The target is the RNA recognition motif (RRM) domain of human RNA exonuclease 5. Its site comprises a positively charged helix, the loop leading into it, and a neighbouring, largely hydrophobic strand.

Target sequence: STVYAGPFSKNCNLRALKRLFKSFGPVQSMTFVLETRQPHLCIQYEVLEAAQLAIESLDGILVDGICIKVQRPVT

The starting binder, an antibody Fv: VH: QVQLVQSGAEVKKPGSSVKVSCKASGYTFTSYYISWVRQAPGQGLEWMGRIDPKSGDTNYAQKFQGRVTITADKSTSTAYMELSSLRSEDTAVYYCARQLLMRKYDFAMDYWGQGTTVTVSS VL: QSVLTQPPSASGTPGQRVTISCSGSSSKFDDYEMNWYQQLPGTAPKLLIYDNDIQMRGVPDRFSGSKSGTSASLAISGLQSEDEADYYCAADDISLDSLVFGGGIKLTVL

This is the structural model for those sequences.
């Protein structure tokens, strides 16, 4: 199950964010998506419930003054 | 897209100086650190230093302290690295690279220039 | 002297999984977060893995990183001929406010 998160600031603490997203359950992979403007993360969770909890917990929170979106990828 | 274009190859005599340029495009120049890395023929990578183009603040590797000067020109989006008192062991390819994030103590580099060959011979 | 030690070479055949190691000689190895670079012949290095295990966008999924104990590893599954390159581990050294590279490892695809 895949979650797409961002935007983050260019000086974000990716280590803290990595720890935060891993706290919802086992992570299969994490990909840094560097746009020319702002970073995003793509997280593949091993189980759907971890992805759902991450979205419920983190969508719309403020990180470094930016309101982030945490959602399933849009195709 | 993001591009770092470096100046051409240089042949220098021992004791002289070299100044390599690195012109950035495709992104906001002042929003990312620029690092300089060199590679002697057949050898590994060696970090030399970096600059914050917004403030002009620099960090240098201890090995190069006193010989290297890194500068940036915001108006032309160009970084420069000058190495003085050249010796034959300074023969190397010199790279500029943009740092991935604008964080203190984070040196990862996502975009690199093509490299500039500097040859020091008598 | 390099804080990070890599074997000078490794080899594999197409389709194999290869693991490339990087070990620290410092008691502070656990404090390092490892980055991995690929350098194809005649080209600039390319960042593959950030912060031990985060893939950069555009890097094939068959490249993965990990760090455990006294070593860090870059794994390449489904080895391909274009993976023949030099590979460097690198660490951010907070105490020296600098970057440290490993010595590099030449991977040959047979």
């Amino acid at each position: 199950s895949t979650v797409y998160a961002g935007p983050f600031s260019k000086n974000c603490n990716l280590r803290a964010l990595k720890r935060l997203f891993k706290s919802f359950g086992p992570v299969q992979s994490m990909t840094f998506v560097l746009e020319t403007r702002q970073p995003h993360l793509c997280i593949q969770y091993e189980v759907l419930e971890a992805a759902q909890l991450a979205i419920e917990s983190l969508d719309g929170i403020l990180v470094d003054g930016i309101c982030i979106k945490v959602q399933r990828p849009v195709t | 897209q993001v591009q770092l274009v470096q100046s051409g190859a240089e042949v220098k005599k021992p004791g002289s100086s070299v100044k390599v340029s690195c012109k950035a495009s495709g992104y906001t120049f002042t929003s990312y650190y620029i690092s300089w890395v060199r590679q002697a023929p057949g050898q590994g990578l060696e970090w030399m230093g970096r600059i914050d183009p917004k403030s002009g603040d620099t960090n240098y590797a201890q090995k190069f302290q006193g010989r290297v000067t890194i500068t940036a020109d915001k108006s032309t989006s160009t970084a420069y690295m000058e190495l003085s008192s050249l010796r034959s062991e300074d023969t190397a390819v010199y790279y500029c690279a943009r740092q991935l994030l604008m964080r203190k103590y984070d040196f990862a580099m996502d975009y690199w220039g093509q490299g500039t060959t500097v040859t020091v011979s008598s | 002297q390099s804080v990070l030690t890599q074997p000078p070479s490794a080899s594999g055949t197409p389709g194999q999984r290869v693991t490339i190691s990087c070990s620290g000689s410092s008691s502070k190895f656990d404090d390092y977060e490892m980055n991995w670079y690929q350098q194809l012949p005649g080209t600039a290095p390319k960042l593959l893995i950030y912060d031990n295990d985060i893939q950069m966008r555009g890097v094939p999924d068959r490249f993965s990183g990990s760090k455990s104990g006294t070593s860090a590893s870059l794994a390449i599954s489904g080895l391909q001929s274009e993976d023949e390159a030099d590979y460097y581990c690198a660490a951010d050294d907070i105490s020296l406010d600098s970057l440290v590279f490993g010595g590099g490892i030449k991977l040959t695809v047979l």

HC and LC mark the binder's heavy and light chains, each numbered sequentially rather than by an antibody scheme. All structures and binding outcomes here are computed, not measured.

In the starting model, CDR-H3 meets the target loop from Lys10 to Asn13. CDR-L2 runs along the target strand from Met30 to Val33 and reaches Arg15, Lys18 and Lys22 on the helix.

## Round 1: HC 102 and LC 55

Binding-wise, the variant with threonine in place of HC Met102 and phenylalanine in place of LC Gln55 is predicted to be impaired. Both original residues make backbone-to-backbone hydrogen bonds, the methionine with target Lys10 and the glutamine with target Met30 and Phe32. The variant cannot be placed reliably, and this round cannot separate the replacements. The start remains our working design.

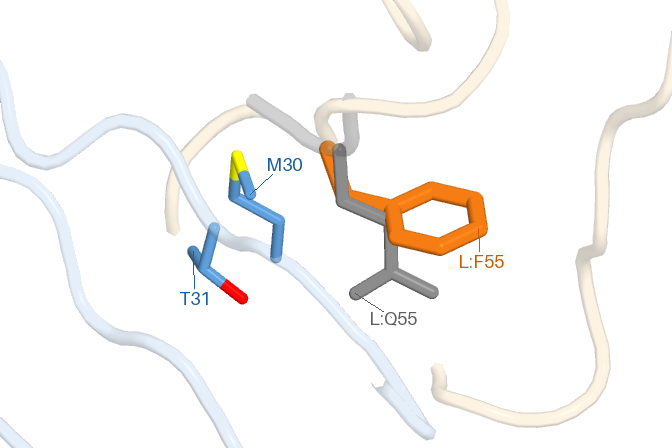
Phenylalanine (orange) in place of LC Gln55 (gray), overlaid on the earlier pose, with target Met30 and Thr31 in blue. Only one of the repeated predictions is pictured each time, with dashes for its possible hydrogen bonds; the text follows the consensus of the predictions, so the two can differ.

## Round 2: LC 55

Now, when it comes to phenylalanine in place of LC Gln55 alone, predicted binding gets worse. No dependable pose emerges, so glutamine stays. Phenylalanine could in principle make the same backbone bonds, which suggests that the trouble lies with the bulky, nonpolar ring.

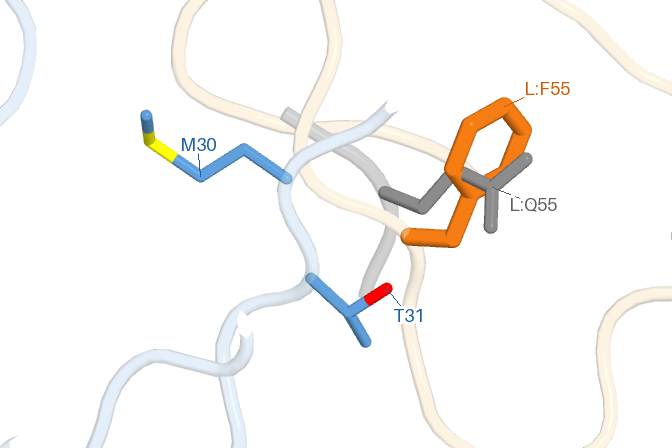
LC Gln55 to phenylalanine, on the earlier pose beside target Met30 and Thr31.

## Round 3: HC 103

For tyrosine in place of HC Arg103, the predicted outcome is a loss of affinity. Arginine, which is kept, lies against target Asn11 and Asn13, whereas the variant's placement is uncertain. A rigid ring may follow this polar loop less well than a long, flexible side chain.

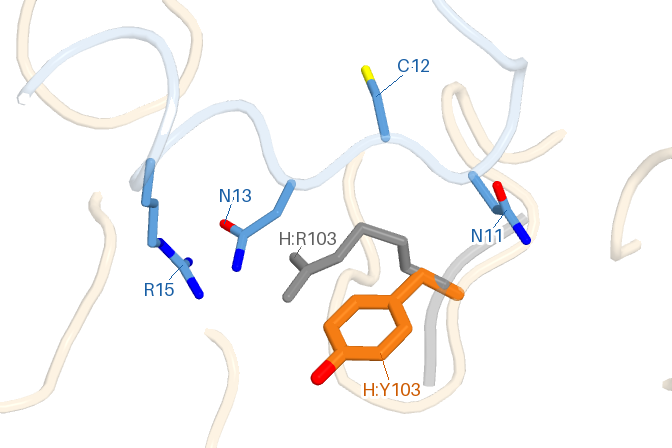
HC Arg103 to tyrosine, on the earlier pose near target Asn11, Asn13 and Arg15.

## Round 4: HC 102

With threonine in place of HC Met102 alone, the binder is predicted to underperform the working design. Methionine bonds to target Lys10 through its backbone, as threonine also could. Without a trustworthy model of the variant, the contacts leave the loss unexplained.

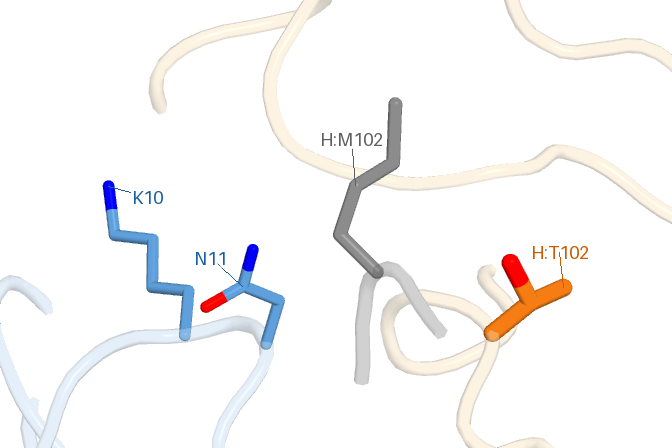
HC Met102 to threonine, on the earlier pose beside target Lys10 and Asn11.

## Round 5: HC 102 and LC 52

If threonine goes in place of HC Met102 and tyrosine in place of LC Asn52, the working design is expected to be outperformed. Threonine keeps the backbone pairing with target Lys10 and adds hydrogen bonds to the backbone of Lys10 and Asn11. The asparagine only grazes target Lys18, and the tyrosine only grazes Arg15 and Lys18. Elsewhere, the LC Asp31 backbone gains a hydrogen bond to target Arg15, although LC Lys67 brings a like charge near that arginine.

Since threonine alone does worse, the tyrosine makes the difference here, perhaps by shifting nearby light-chain loops. Its effect by itself is unknown. Both replacements carry forward.

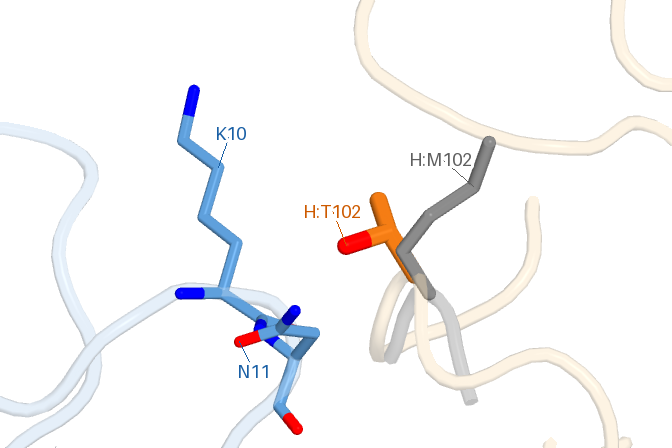
HC Met102 to threonine, with target Lys10 and Asn11.

## Round 6: HC 27 and HC 103

The variant with arginine in place of HC Tyr27 and tyrosine in place of HC Arg103 is severely impaired in modelled binding. HC Tyr27 brushes target Arg37, so an arginine there might be repelled, and the other replacement, beside target Asn11 to Asn13, has already done poorly alone. No reliable pose shows how they combine, and neither is kept.

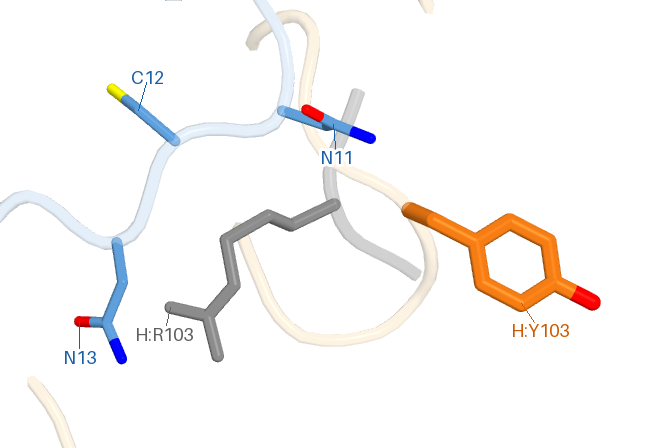
HC Arg103 to tyrosine, on the earlier pose near target Asn11, Cys12 and Asn13.

## Round 7: LC 57

When it comes to methionine in place of LC Arg57, predicted binding gets better. Both residues pair backbones with target Phe32 and rest against Val33, so no new contact explains the gain. My inference is that an uncharged, hydrophobic side chain suits the valine better. Methionine joins the working design.

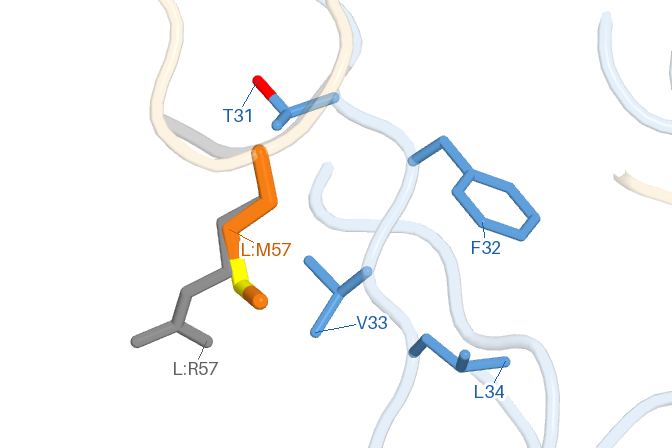
LC Arg57 to methionine, along target Thr31 to Leu34.

## Round 8: LC 55

For phenylalanine in place of LC Gln55 in this newer background, the prediction is a large loss of affinity. This time there is a usable pose: the backbone bonds to target Met30 and Phe32 persist, and HC Thr102 even gains a hydrogen bond to target Asn11. These contacts do not explain the loss, but they show that preserving backbone bonds is not enough. Glutamine stays.

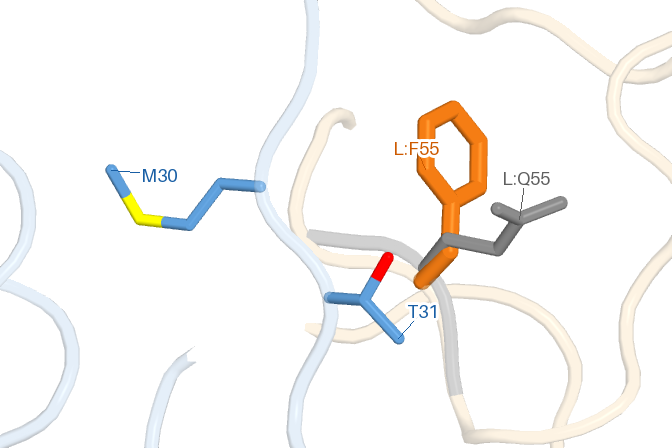
LC Gln55 to phenylalanine, with target Met30 and Thr31.

## Round 9: HC 31 and LC 57

With aspartate in place of HC Ser31 and arginine in place of LC Met57, the binder is predicted to fall far below the working design. Yet aspartate turns a glancing contact with target Lys10 into a salt bridge, arginine adds one to target Glu35 while keeping the strand contacts, and HC Thr102 now leans on Lys10.

Exposed salt bridges may not repay the cost of stripping water from their charges. Undoing round 7 probably contributes, but the aspartate's share is unknown. Both replacements are dropped.

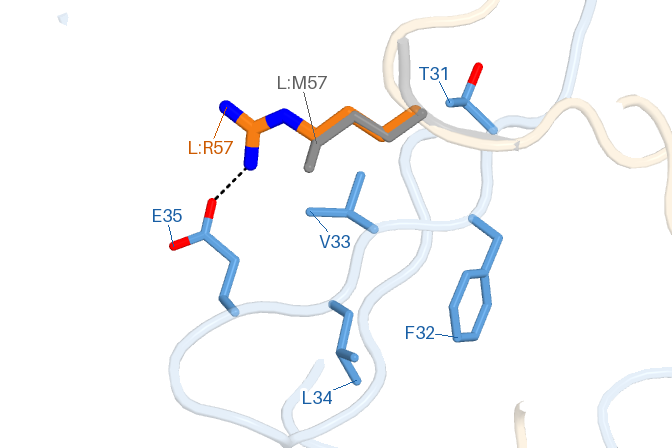
LC Met57 to arginine, along target Thr31 to Glu35.

## Round 10: HC 100

If tyrosine goes in place of HC Leu100, the working design is expected to remain much the better binder. Leucine sits against target Phe32, and the variant has no convincing pose. A larger ring with a polar tip may not fit this hydrophobic contact.

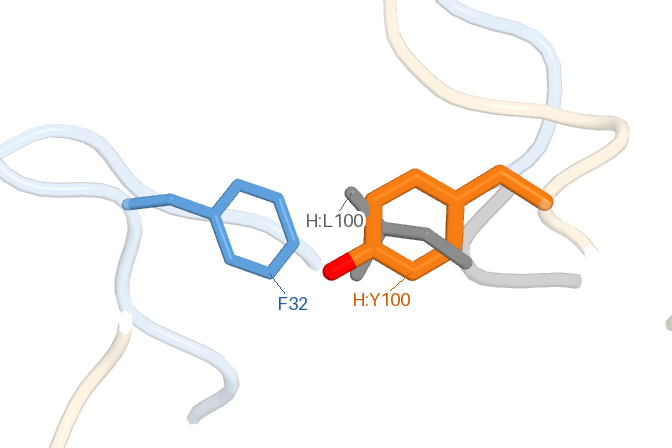
HC Leu100 to tyrosine, on the earlier pose beside target Phe32.

## Round 11: LC 56

Binding-wise, the variant with phenylalanine in place of LC Met56 is predicted to be badly impaired. Methionine also presses on target Phe32, and can presumably bend around it as a rigid ring cannot. The new complex is too uncertain to confirm that, and methionine is retained.

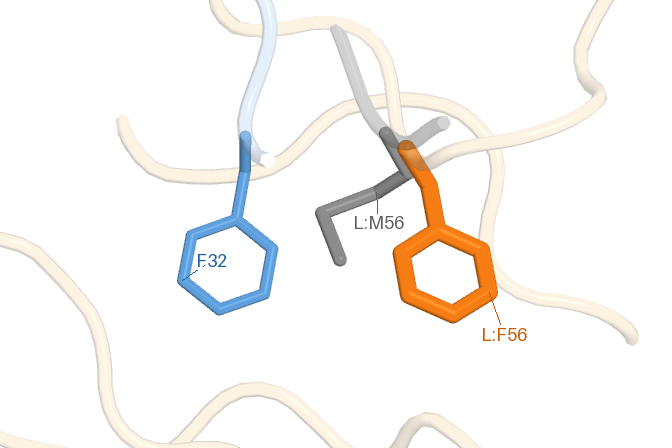
LC Met56 to phenylalanine, on the earlier pose beside target Phe32.

## Round 12: HC 103

As for methionine in place of HC Arg103, computed binding gets worse. Methionine preserves the packing against target Asn11 and Asn13, and its backbone adds a hydrogen bond to Asn11, so the contacts offer no clear cause. Arginine stays; its charged, polar tip may matter as well as its length.

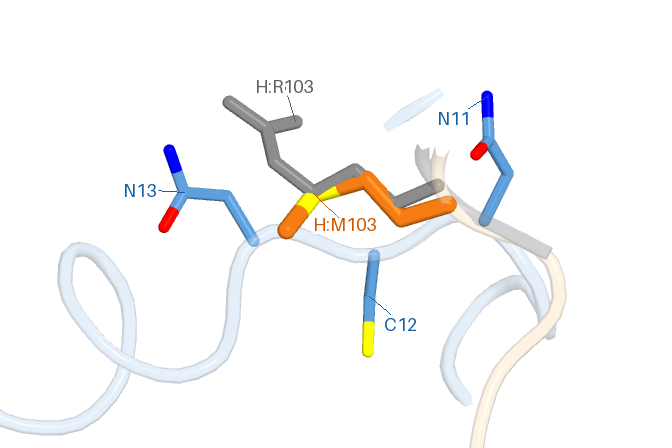
HC Arg103 to methionine, with target Asn11, Cys12 and Asn13.

## Round 13: LC 53

Tryptophan in place of LC Asp53 brings a large predicted loss of affinity and is discarded. Aspartate forms salt bridges with target Lys18 and Lys22. The variant cannot be positioned with confidence, but a bulky neutral ring cannot balance those charges, which is the likely cause.

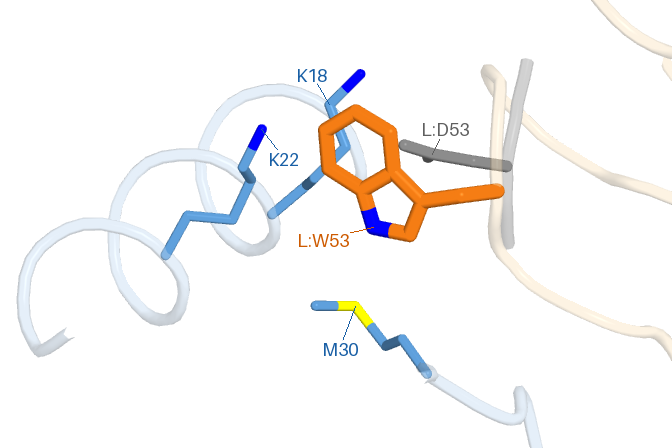
LC Asp53 to tryptophan, on the earlier pose near target Lys18, Lys22 and Met30.

## Round 14: HC 102

With asparagine in place of HC Thr102, the binder is predicted to outperform the working design. The backbone pairing with target Lys10 survives, while threonine's extra hydrogen bond to that residue disappears, so the contacts do not account for the gain. Asparagine readily adopts turn conformations and may suit the shape of CDR-H3. It carries forward.

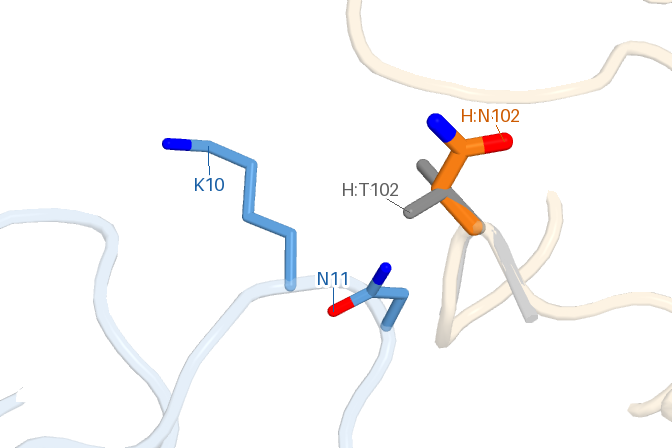
HC Thr102 to asparagine, with target Lys10 and Asn11.

## Round 15: HC 31 and LC 54

If aspartate goes in place of HC Ser31 and glutamine in place of LC Ile54, the working design stays far ahead in predicted binding. The serine hardly meets target Lys10, whereas the isoleucine nestles among target Lys18, Met30 and Phe32. I suspect the polar glutamine suits that patch poorly, but there is no reliable pose and neither replacement is isolated.

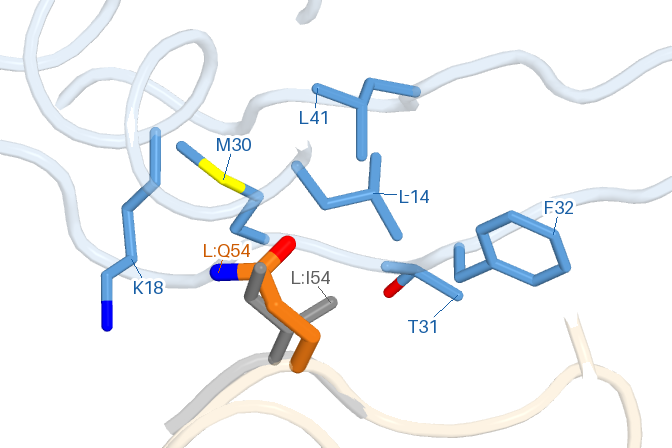
LC Ile54 to glutamine, on the earlier pose among target Lys18, Met30 and Phe32.

## Round 16: HC 101

The variant with aspartate in place of HC Leu101 is heavily impaired in computed binding. Leucine, which stays, makes a hydrophobic contact with target Leu14. The variant finds no settled placement, plausibly because burying a charge against that side chain is costly.

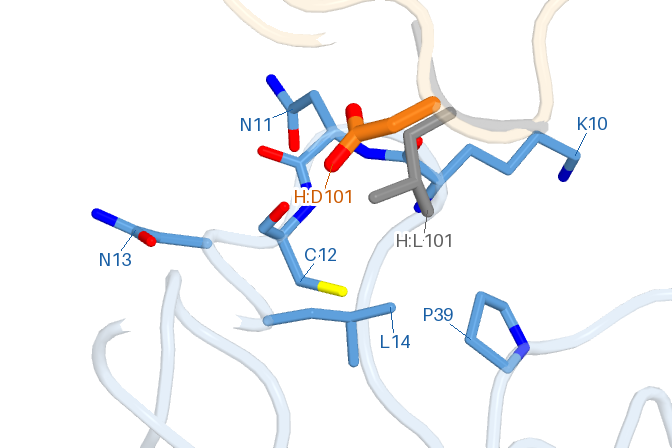
HC Leu101 to aspartate, on the earlier pose near target Lys10 to Leu14 and Pro39.

## Round 17: LC 51 and LC 54

When it comes to leucine in place of LC Asp51 and glutamate in place of LC Ile54, predicted binding gets much worse. The first removes the charge that bridges target Arg15 and Lys18; the second puts a charge against target Met30 and Phe32. Either could be responsible, the pose is uncertain, and neither is kept.

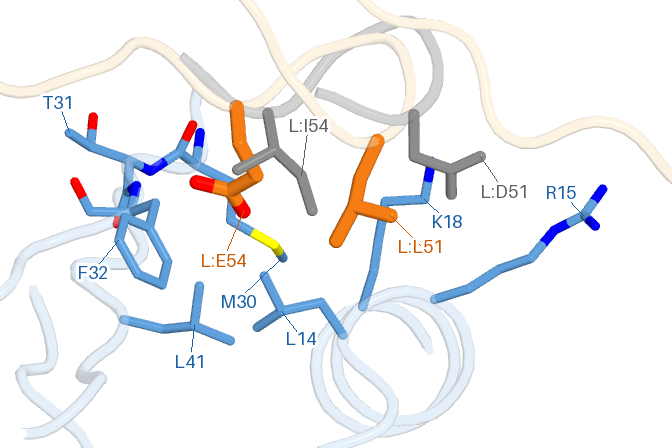
LC Asp51 to leucine and LC Ile54 to glutamate, on the earlier pose near target Arg15, Lys18, Met30 and Phe32.

## Round 18: HC 103 and LC 30

For histidine in place of HC Arg103 and proline in place of LC Asp30, the predicted outcome is a loss of affinity. Histidine still touches target Asn11 but gives up Asn13, and bonds to the backbone of Cys12 instead of Asn11. Proline loses the aspartate's backbone hydrogen bond to target Arg15 and makes no lasting contact. The effects cannot be separated, and both replacements are dropped.

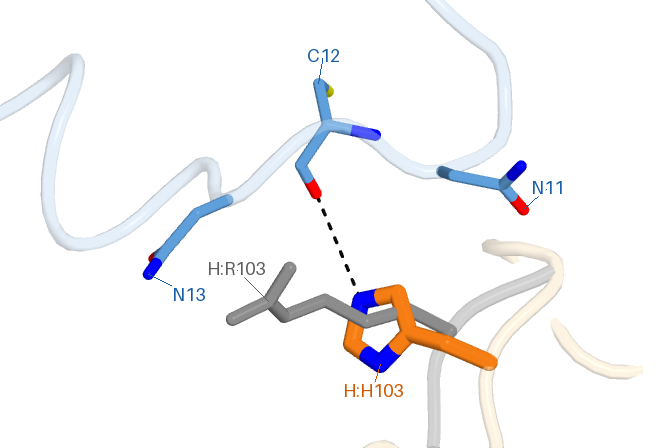
HC Arg103 to histidine, with target Asn11, Cys12 and Asn13.

## What the target wants

The best design comes from round 14 and is predicted to bind far better than the start, with a confidently modelled interface. It has asparagine in place of HC Met102, tyrosine in place of LC Asn52 and methionine in place of LC Arg57.

Final sequence: VH: QVQLVQSGAEVKKPGSSVKVSCKASGYTFTSYYISWVRQAPGQGLEWMGRIDPKSGDTNYAQKFQGRVTITADKSTSTAYMELSSLRSEDTAVYYCARQLLNRKYDFAMDYWGQGTTVTVSS VL: QSVLTQPPSASGTPGQRVTISCSGSSSKFDDYEMNWYQQLPGTAPKLLIYDYDIQMMGVPDRFSGSKSGTSASLAISGLQSEDEADYYCAADDISLDSLVFGGGIKLTVL

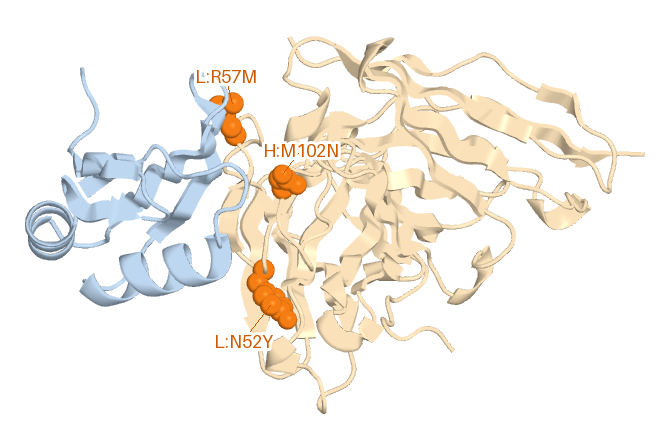
The final complex, with the target pale blue, the binder pale orange and the changed side chains as orange spheres.

The predictions favor a hydrophobic centre built from non-aromatic side chains: HC Leu100, LC Ile54 and LC Met56 around target Phe32, HC Leu101 on target Leu14, and LC Met57 on target Val33. LC 55 and LC 57 pair backbones with the target strand, yet their side chains still matter, with glutamine and methionine preferred respectively.

Facing the helix, the models favor acidic LC Asp51 and Asp53 opposite target Arg15, Lys18 and Lys22, though only LC Asp53 is tested alone. Between them, LC Tyr52 appears to help indirectly. At the target loop, they prefer asparagine at HC 102 and arginine at HC 103.

They argue against aromatic rings at HC 100, HC 103, LC 53, LC 55 and LC 56, and against charge in the hydrophobic centre. Extra salt bridges or hydrogen bonds are not sufficient reason to keep a replacement, since several variants gain them and still lose predicted affinity.